# Interface mutations in a minibinder against a Bacteroides LytTR family regulator

The target is a LytTR family transcriptional regulator from Bacteroides, or possibly one domain of it.

Target sequence: MENGISFETPQDSFIEVTGELYQMNSILNREATLIINISHIVAVRKDKDKACFYLINGLRIRTQRQYYEVEQTLIGKCNFIGTV

The starting minibinder, 64 residues long: QLNEDNVIQKLVPQKDGSIFAIRLNYPKPVDFTAVFDDETDILTVTFENGDVVEIDVDELAAQN

The predicted pose of the binder on its target:
Amino acid sequence: MENGISFETPQDSFIEVTGELYQMNSILNREATLIINISHIVAVRKDKDKACFYLINGLRIRTQRQYYEVEQTLIGKCNFIGTV
Amino acid sequence: QLNEDNVIQKLVPQKDGSIFAIRLNYPKPVDFTAVFDDETDILTVTFENGDVVEIDVDELAAQN
Repeated sequence: MENGISFETPQDSFIEVTGELYQMNSILNREATLIINISHIVAVRKDKDKACFYLINGLRIRTQRQYYEVEQTLIGKCNFIGTV
Repeated sequence: QLNEDNVIQKLVPQKDGSIFAIRLNYPKPVDFTAVFDDETDILTVTFENGDVVEIDVDELAAQN
């Protein structure tokens, strides 16, 4: 019997992103859509005003999403602990 | 004064499944690597230009 209590756990948060997919220095796909577990994101870098995702498997996704929108989404799913 | 155009949101998964997010206001558009030591809670960020930043993640979290 499922205990009837439902909790969202931080390690199971996902984000859907679309963009140019790179492996190392090579473009793999000019328009890929991935559903990414947030725990697999190493970092998100601001590239001008757009977000570029760095993933734990060495993949990068350069998106057309505004960096600030992505940052706000991540802050809502993670524990922001400060700026350095 | 930091250059806000070179902002990096570094995500650091914790053993309990939570994810810490740290904003790095690094002023140069250089690439980086990062290693998190979960025994010491030290995140070491090494930039391609040779700069190294060490962050005590537990201490930073306690200051928020």

The site offers two stretches of backbone for pairing. Binder strand 1 runs along target Val42 to Lys46, and binder strand 2 follows the target's tail, Asn79 to Val84. Nearby, a target helix presents Tyr67, Glu71, Leu74 and Ile75.

Every structure and outcome here is a computed view of the interface, not a laboratory measurement. Each step mutates the best design so far, called the template, and is judged against it.

Step 1. In our computational screen, Val30Leu with Val57Phe is predicted to weaken binding. In the template, binder loop residue Val30 hydrogen-bonds through its backbone to target Arg45, while Val57, on the binder's helix, only grazes target Ile81. The variant cannot be placed reliably, so we have no new contacts to inspect and cannot apportion the blame. Neither mutation is kept.

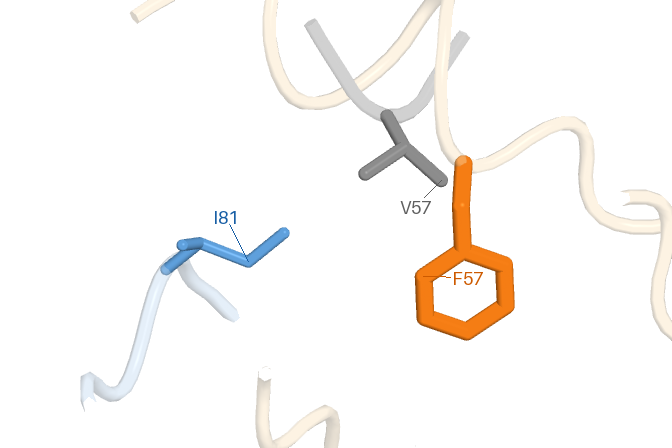
Val57Phe beside target Ile81, with the old side chain in gray, the new one in orange and the target in blue. In every panel, a dashed line is a polar contact in that particular model; a bond that most other predictions lack is treated as absent in the text.

Step 2. The model's output for Leu11Glu with Lys28Thr is severely impaired binding. Binder Leu11, in strand 1, rests against target Ile41 and Leu74, and the loop backbone at binder Lys28 bonds to target Arg45. No dependable complex emerges. Burying a carboxylate among hydrophobic residues is a plausible cause, although the threonine may contribute. The template stands.

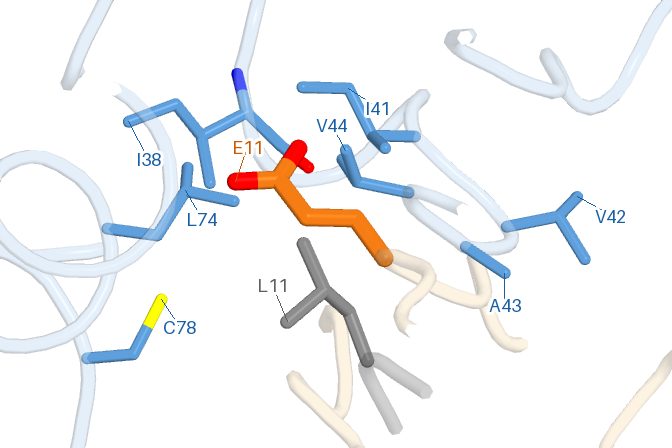
Leu11Glu, laid onto the earlier design's pose, among target Ile41, Val42, Leu74 and Cys78.

Step 3. With Gln9Leu and Phe20Tyr, the binder likely ranks above the template. Position 9, in strand 1, keeps its backbone bond to target Val44, and the leucine adds packing against target Glu71 and Leu74. In strand 2, Tyr20 covers target Asn79 and Ile81 just as the phenylalanine does. The new packing suggests that the leucine matters more, though neither mutation is tested alone. Both enter the template.

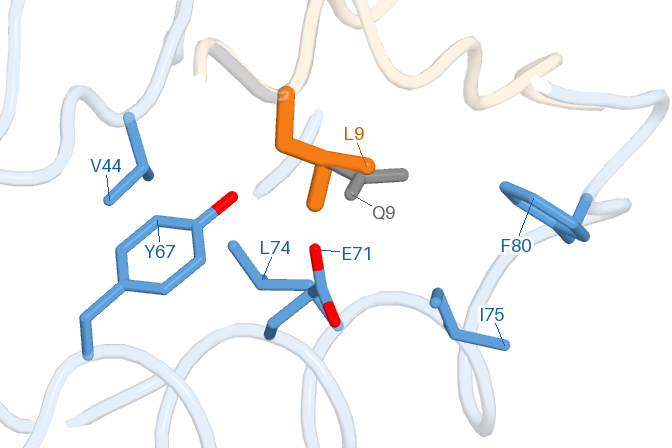
Gln9Leu with target Val44, Glu71, Leu74 and Ile75.

Step 4. Ile19Val and Leu24Ala together likely make a far poorer binder than the template. Both shorten side chains on strand 2: Val19 keeps target Ile38 and Cys78 but loses Ser39, and Ala24 scarcely reaches target Val84. The backbone bond from binder Asn25 to Val84 also goes, along with some packing by the binder's helix. Strand 1 gains contacts, but apparently too little to offset a looser hold on the target's tail. The pair is dropped.

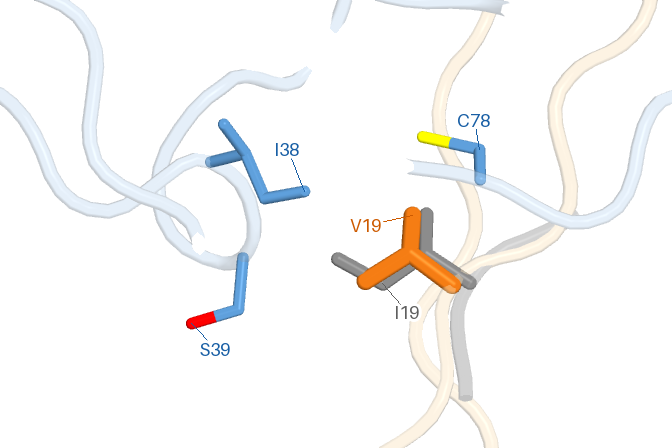
Ile19Val beside target Ile38, Ser39 and Cys78.

Step 5. Leu9Trp is predicted to weaken binding sharply. Binder Leu9 fits against Glu71 and Leu74 of the target helix, whereas the tryptophan variant finds no convincing placement. The indole is probably too large to fit there while strand 1 stays paired with target Val44. Leucine remains.

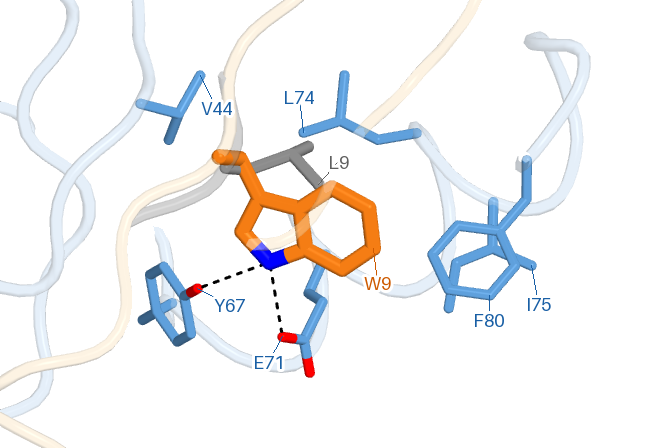
Leu9Trp among target Val44, Glu71, Leu74 and Phe80.

Step 6. For Leu9Ile with Asn64Tyr, the model reports impaired binding. Binder Ile9 trades packing on target Glu71 and Leu74 for Val44 and Phe80, and its backbone gains a bond to target Tyr67. At the binder's C-terminus, Tyr64 lies against target Phe80 and Ile81 but lacks the asparagine's hydrogen bond to the Ile81 backbone. Either exchange could account for the decline, and neither is retained.

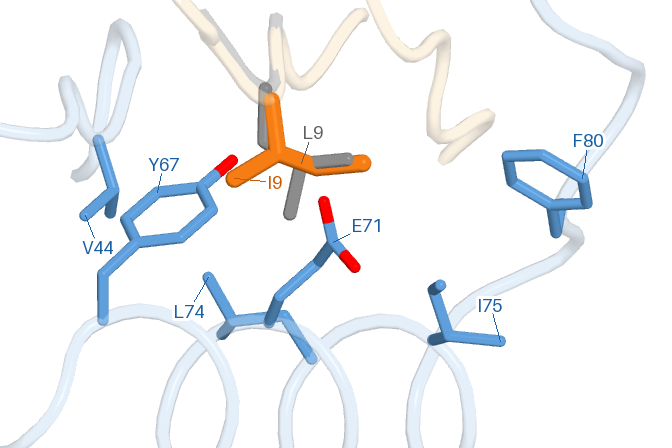
Leu9Ile with target Val44, Tyr67, Glu71, Leu74 and Phe80.

Step 7. With Ala21Trp, the binder likely ranks below the template. Binder Ala21, in strand 2, touches target Phe80 and pairs with the backbone of Asn79 and Ile81. Tryptophan preserves all this and also reaches target Ile41, Leu74 and Cys78, but binder Ile19 comes away from target Ile38. The ring may be crowding its neighbours, which would explain why added contact does not help. Alanine stays.

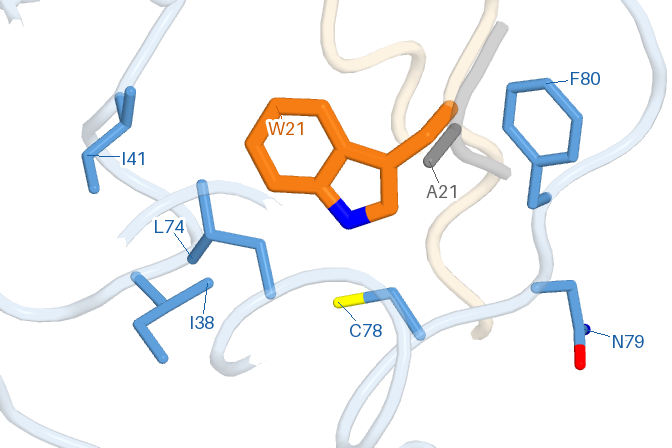
Ala21Trp among target Ile38, Ile41, Leu74, Cys78 and Phe80.

Step 8. Ala21Gln gives a binder likely on par with the template. The glutamine retains the strand pairing, extends the packing to target Leu74, Ile75 and Cys78, and hydrogen-bonds to the Leu74 backbone. The cost of stripping water from its amide may cancel those gains. The template is unchanged.

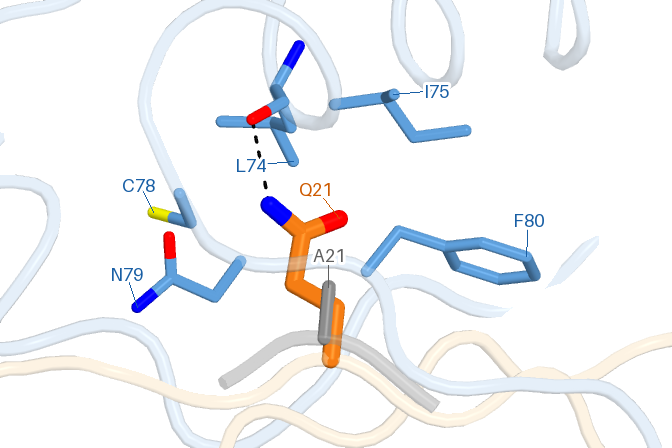
Ala21Gln beside target Leu74, Ile75, Cys78 and Phe80.

Step 9. In the screen, Asn25Tyr is predicted to leave binding about the same. This strand 2 position bonds to target Val84 through its backbone with either side chain. The ring adds contact with target Thr83, seemingly of little value, and the mutation is not adopted at this step.

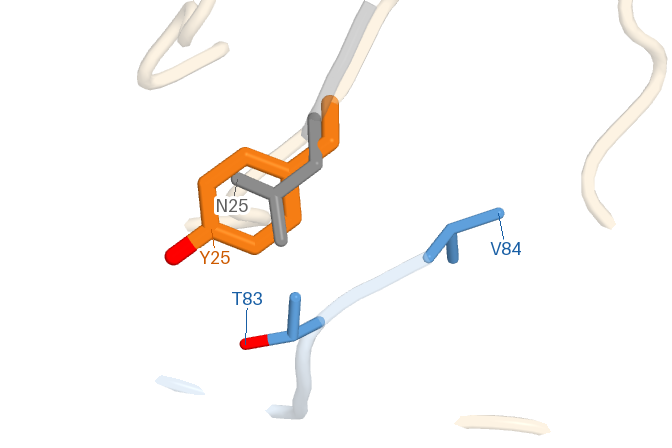
Asn25Tyr next to target Thr83 and Val84.

Step 10. The model's output for Val7Pro with Asn25Tyr is improved binding. Binder Tyr25 again meets target Thr83. In strand 1, Pro7 keeps the valine's contacts with target Lys46 and Tyr67 and adds Tyr68, and its carbonyl can still accept the backbone bond from Lys46. Binder Leu9 gains target Ile75, while binder Asp5 loses a salt bridge to Lys46. Since Asn25Tyr alone is neutral, the proline appears to make the difference, perhaps by stiffening the strand's start. Both mutations are carried forward.

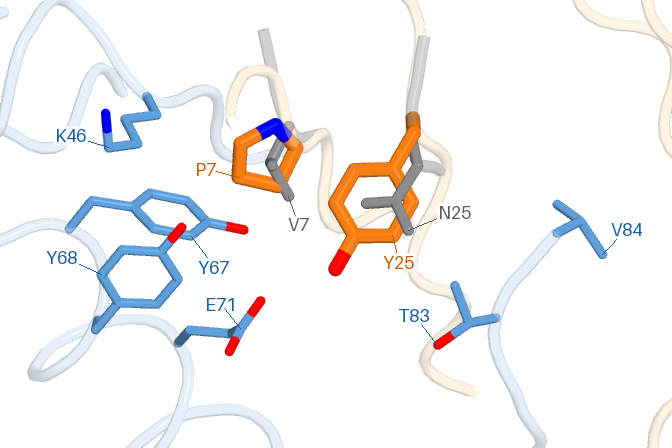
Val7Pro and Asn25Tyr with target Lys46, Tyr67, Tyr68, Thr83 and Val84.

Step 11. With Ile22Gln, the binder likely falls far below the template. Binder Ile22 lies against target Ile81 in the middle of strand 2, and the glutamine variant yields no trustworthy arrangement. Several binder side chains gather around Ile81, so a polar amide plausibly disrupts a hydrophobic cluster. Isoleucine is kept.

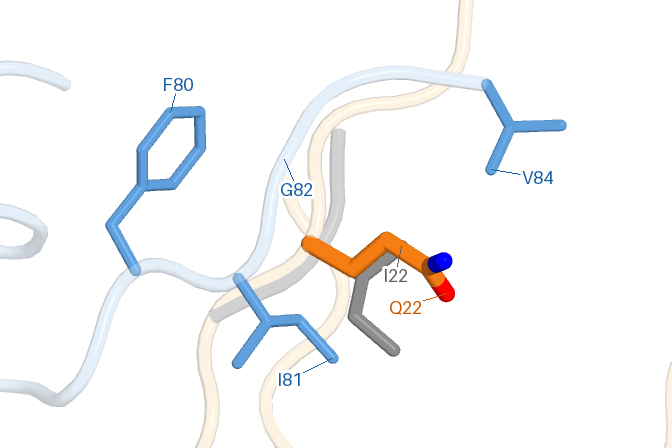
Ile22Gln near target Phe80, Ile81, Gly82 and Val84.

Step 12. Ala21Gln, now on the template containing Pro7, likely binds about as well as that template. Compared with alanine, it adds hydrogen bonds to the backbone of target Leu74 and Ile75 and packs against both. Meanwhile binder Pro7, Leu9 and Leu11 lose target Tyr68, Ile75 and Cys78, respectively. Contact seems merely to be redistributed, and alanine stays.

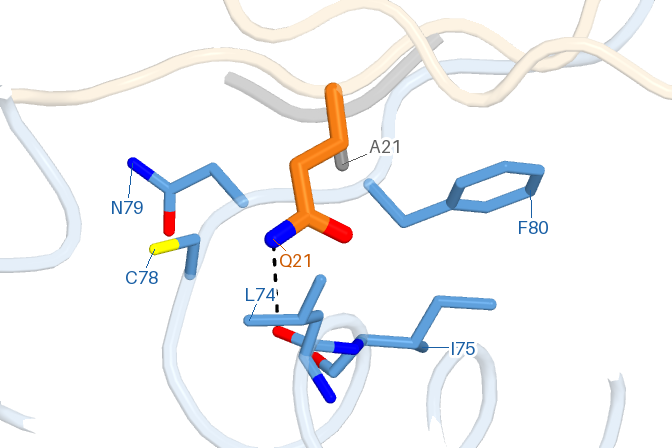
Ala21Gln with target Leu74, Ile75, Cys78, Asn79 and Phe80.

Step 13. Ala21Asn is predicted to weaken binding greatly. The binder shifts on the target, and residue 21 loses its pairing with target Asn79 and Ile81 and its packing on Phe80, leaving only glancing contacts. Glutamine is tolerated, so neither polarity nor size alone explains this. Perhaps the shorter amide cannot reach the backbone partners that glutamine finds. The mutation is discarded.

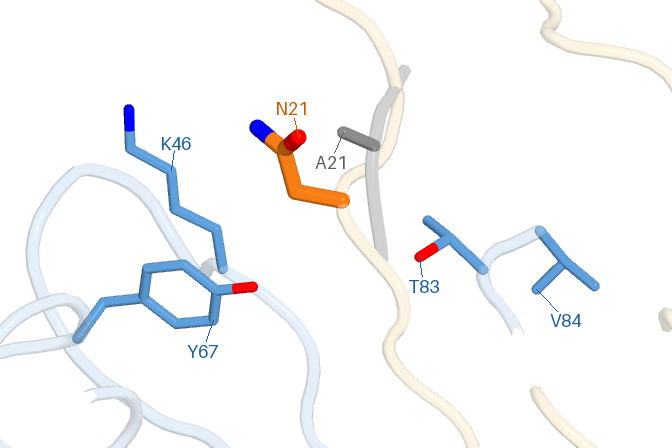
Ala21Asn, with the old binder laid onto the new pose, near target Lys46, Tyr67, Thr83 and Val84.

Step 14. For Phe32Tyr, the model reports strongly impaired binding. In this template, Phe32 of binder strand 3 sits against target Ala43, Arg45 and Tyr54. Tyrosine holds only Arg45, and binder Leu11 loses target Cys78. Presumably the hydroxyl lacks room or a partner and displaces the ring. Phenylalanine remains.

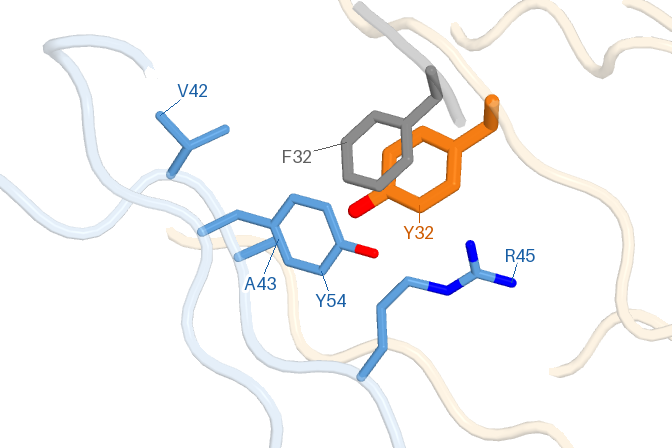
Phe32Tyr beside target Val42, Ala43, Arg45 and Tyr54.

Step 15. With Leu9Val and Arg23Phe, the binder likely ranks far below the template. Binder Leu9 reaches target Glu71, Leu74 and Ile75, while Arg23, in strand 2, forms a salt bridge with Glu71 and a hydrogen bond with target Thr83. The variant has no reliable bound structure. Valine has less reach, and a phenyl ring can make neither polar interaction, so either mutation could be responsible. Both are dropped.

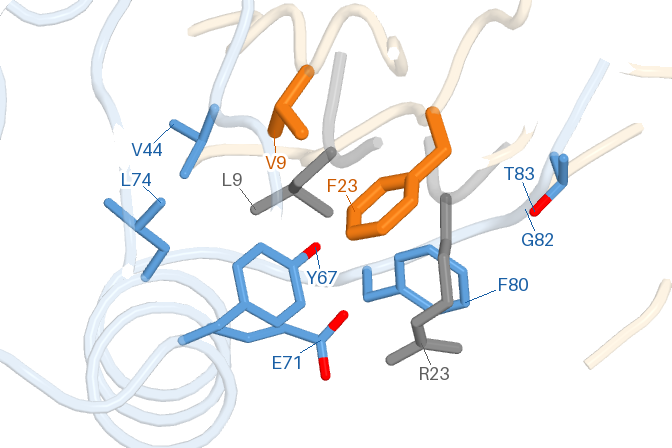
Arg23Phe and Leu9Val among target Val44, Glu71, Leu74, Phe80 and Thr83.

Step 16. Val57Phe on its own likely gives a better binder than the template. Where valine only brushes target Ile81, the ring reaches from the binder's helix to pack against it. This apparently outweighs the contacts lost between binder Leu24 and target Val84, and between binder Asp31 and Phe32 and target Tyr54. The result casts suspicion on Val30Leu in step 1, although the template has changed since. Phe57 is carried forward.

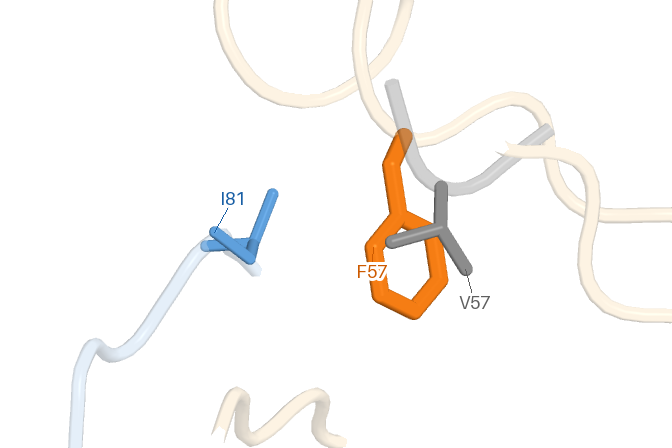
Val57Phe next to target Ile81.

Step 17. Phe32Trp is predicted to weaken binding substantially. The indole keeps the contact with target Ala43 and adds Val42; elsewhere, binder Leu24 regains target Val84 and binder Leu11 loses target Cys78. These modest changes do not explain so large a drop. The template keeps Phe32.

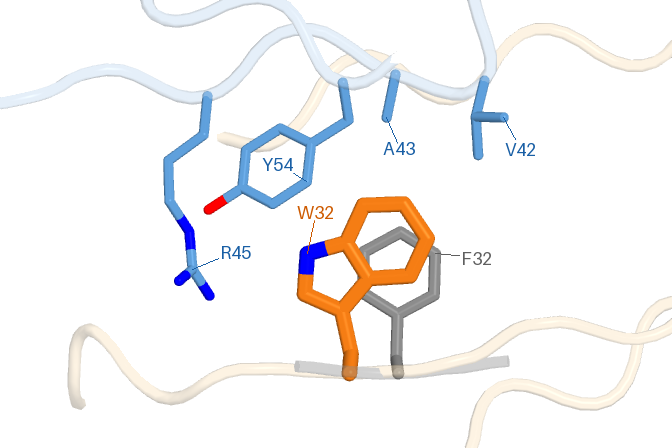
Phe32Trp with target Val42, Ala43, Arg45 and Tyr54.

The best design of the series is the template from step 16, carrying Val7Pro, Gln9Leu, Phe20Tyr, Asn25Tyr and Val57Phe. It is predicted to bind far better than the start, and its interface is modelled with confidence.

Final sequence: QLNEDNPILKLVPQKDGSIYAIRLYYPKPVDFTAVFDDETDILTVTFENGDVVEIDFDELAAQN

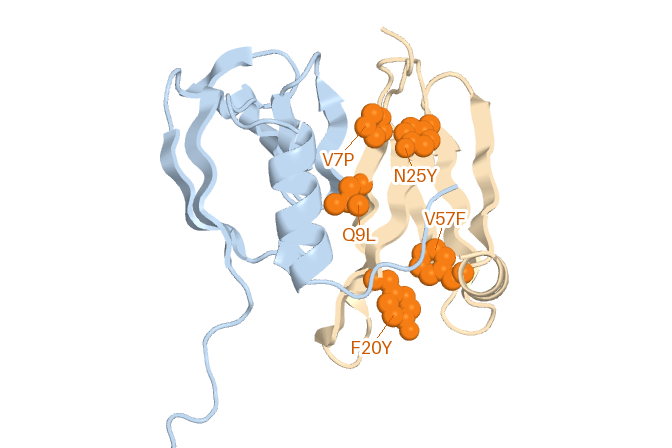
The whole final complex, with the target in pale blue, the binder in pale orange and the side chains that differ from the start as orange spheres.

For this target, the predictions favor two binder strands that pair with its backbone, supported by closely fitted hydrophobic side chains. On strand 1, that means proline at 7, leucine at 9 against the target helix, and leucine at 11 beside target Ile41. Tryptophan at 9 is strongly disfavored. Isoleucine or valine at 9 and glutamate at 11 also look unpromising, though each is seen only alongside another mutation.

On strand 2, the predictions favor alanine at 21, tolerate glutamine, and disfavor tryptophan and especially asparagine. Target Ile81 is best met by hydrophobic residues, notably binder Ile22 and, from the helix, Phe57. Paired mutations suggest keeping the full bulk of binder Ile19 and Leu24, and keeping Arg23 opposite target Glu71. At binder position 32, over target Ala43, the predictions favor phenylalanine, with neither an added hydroxyl nor a larger ring.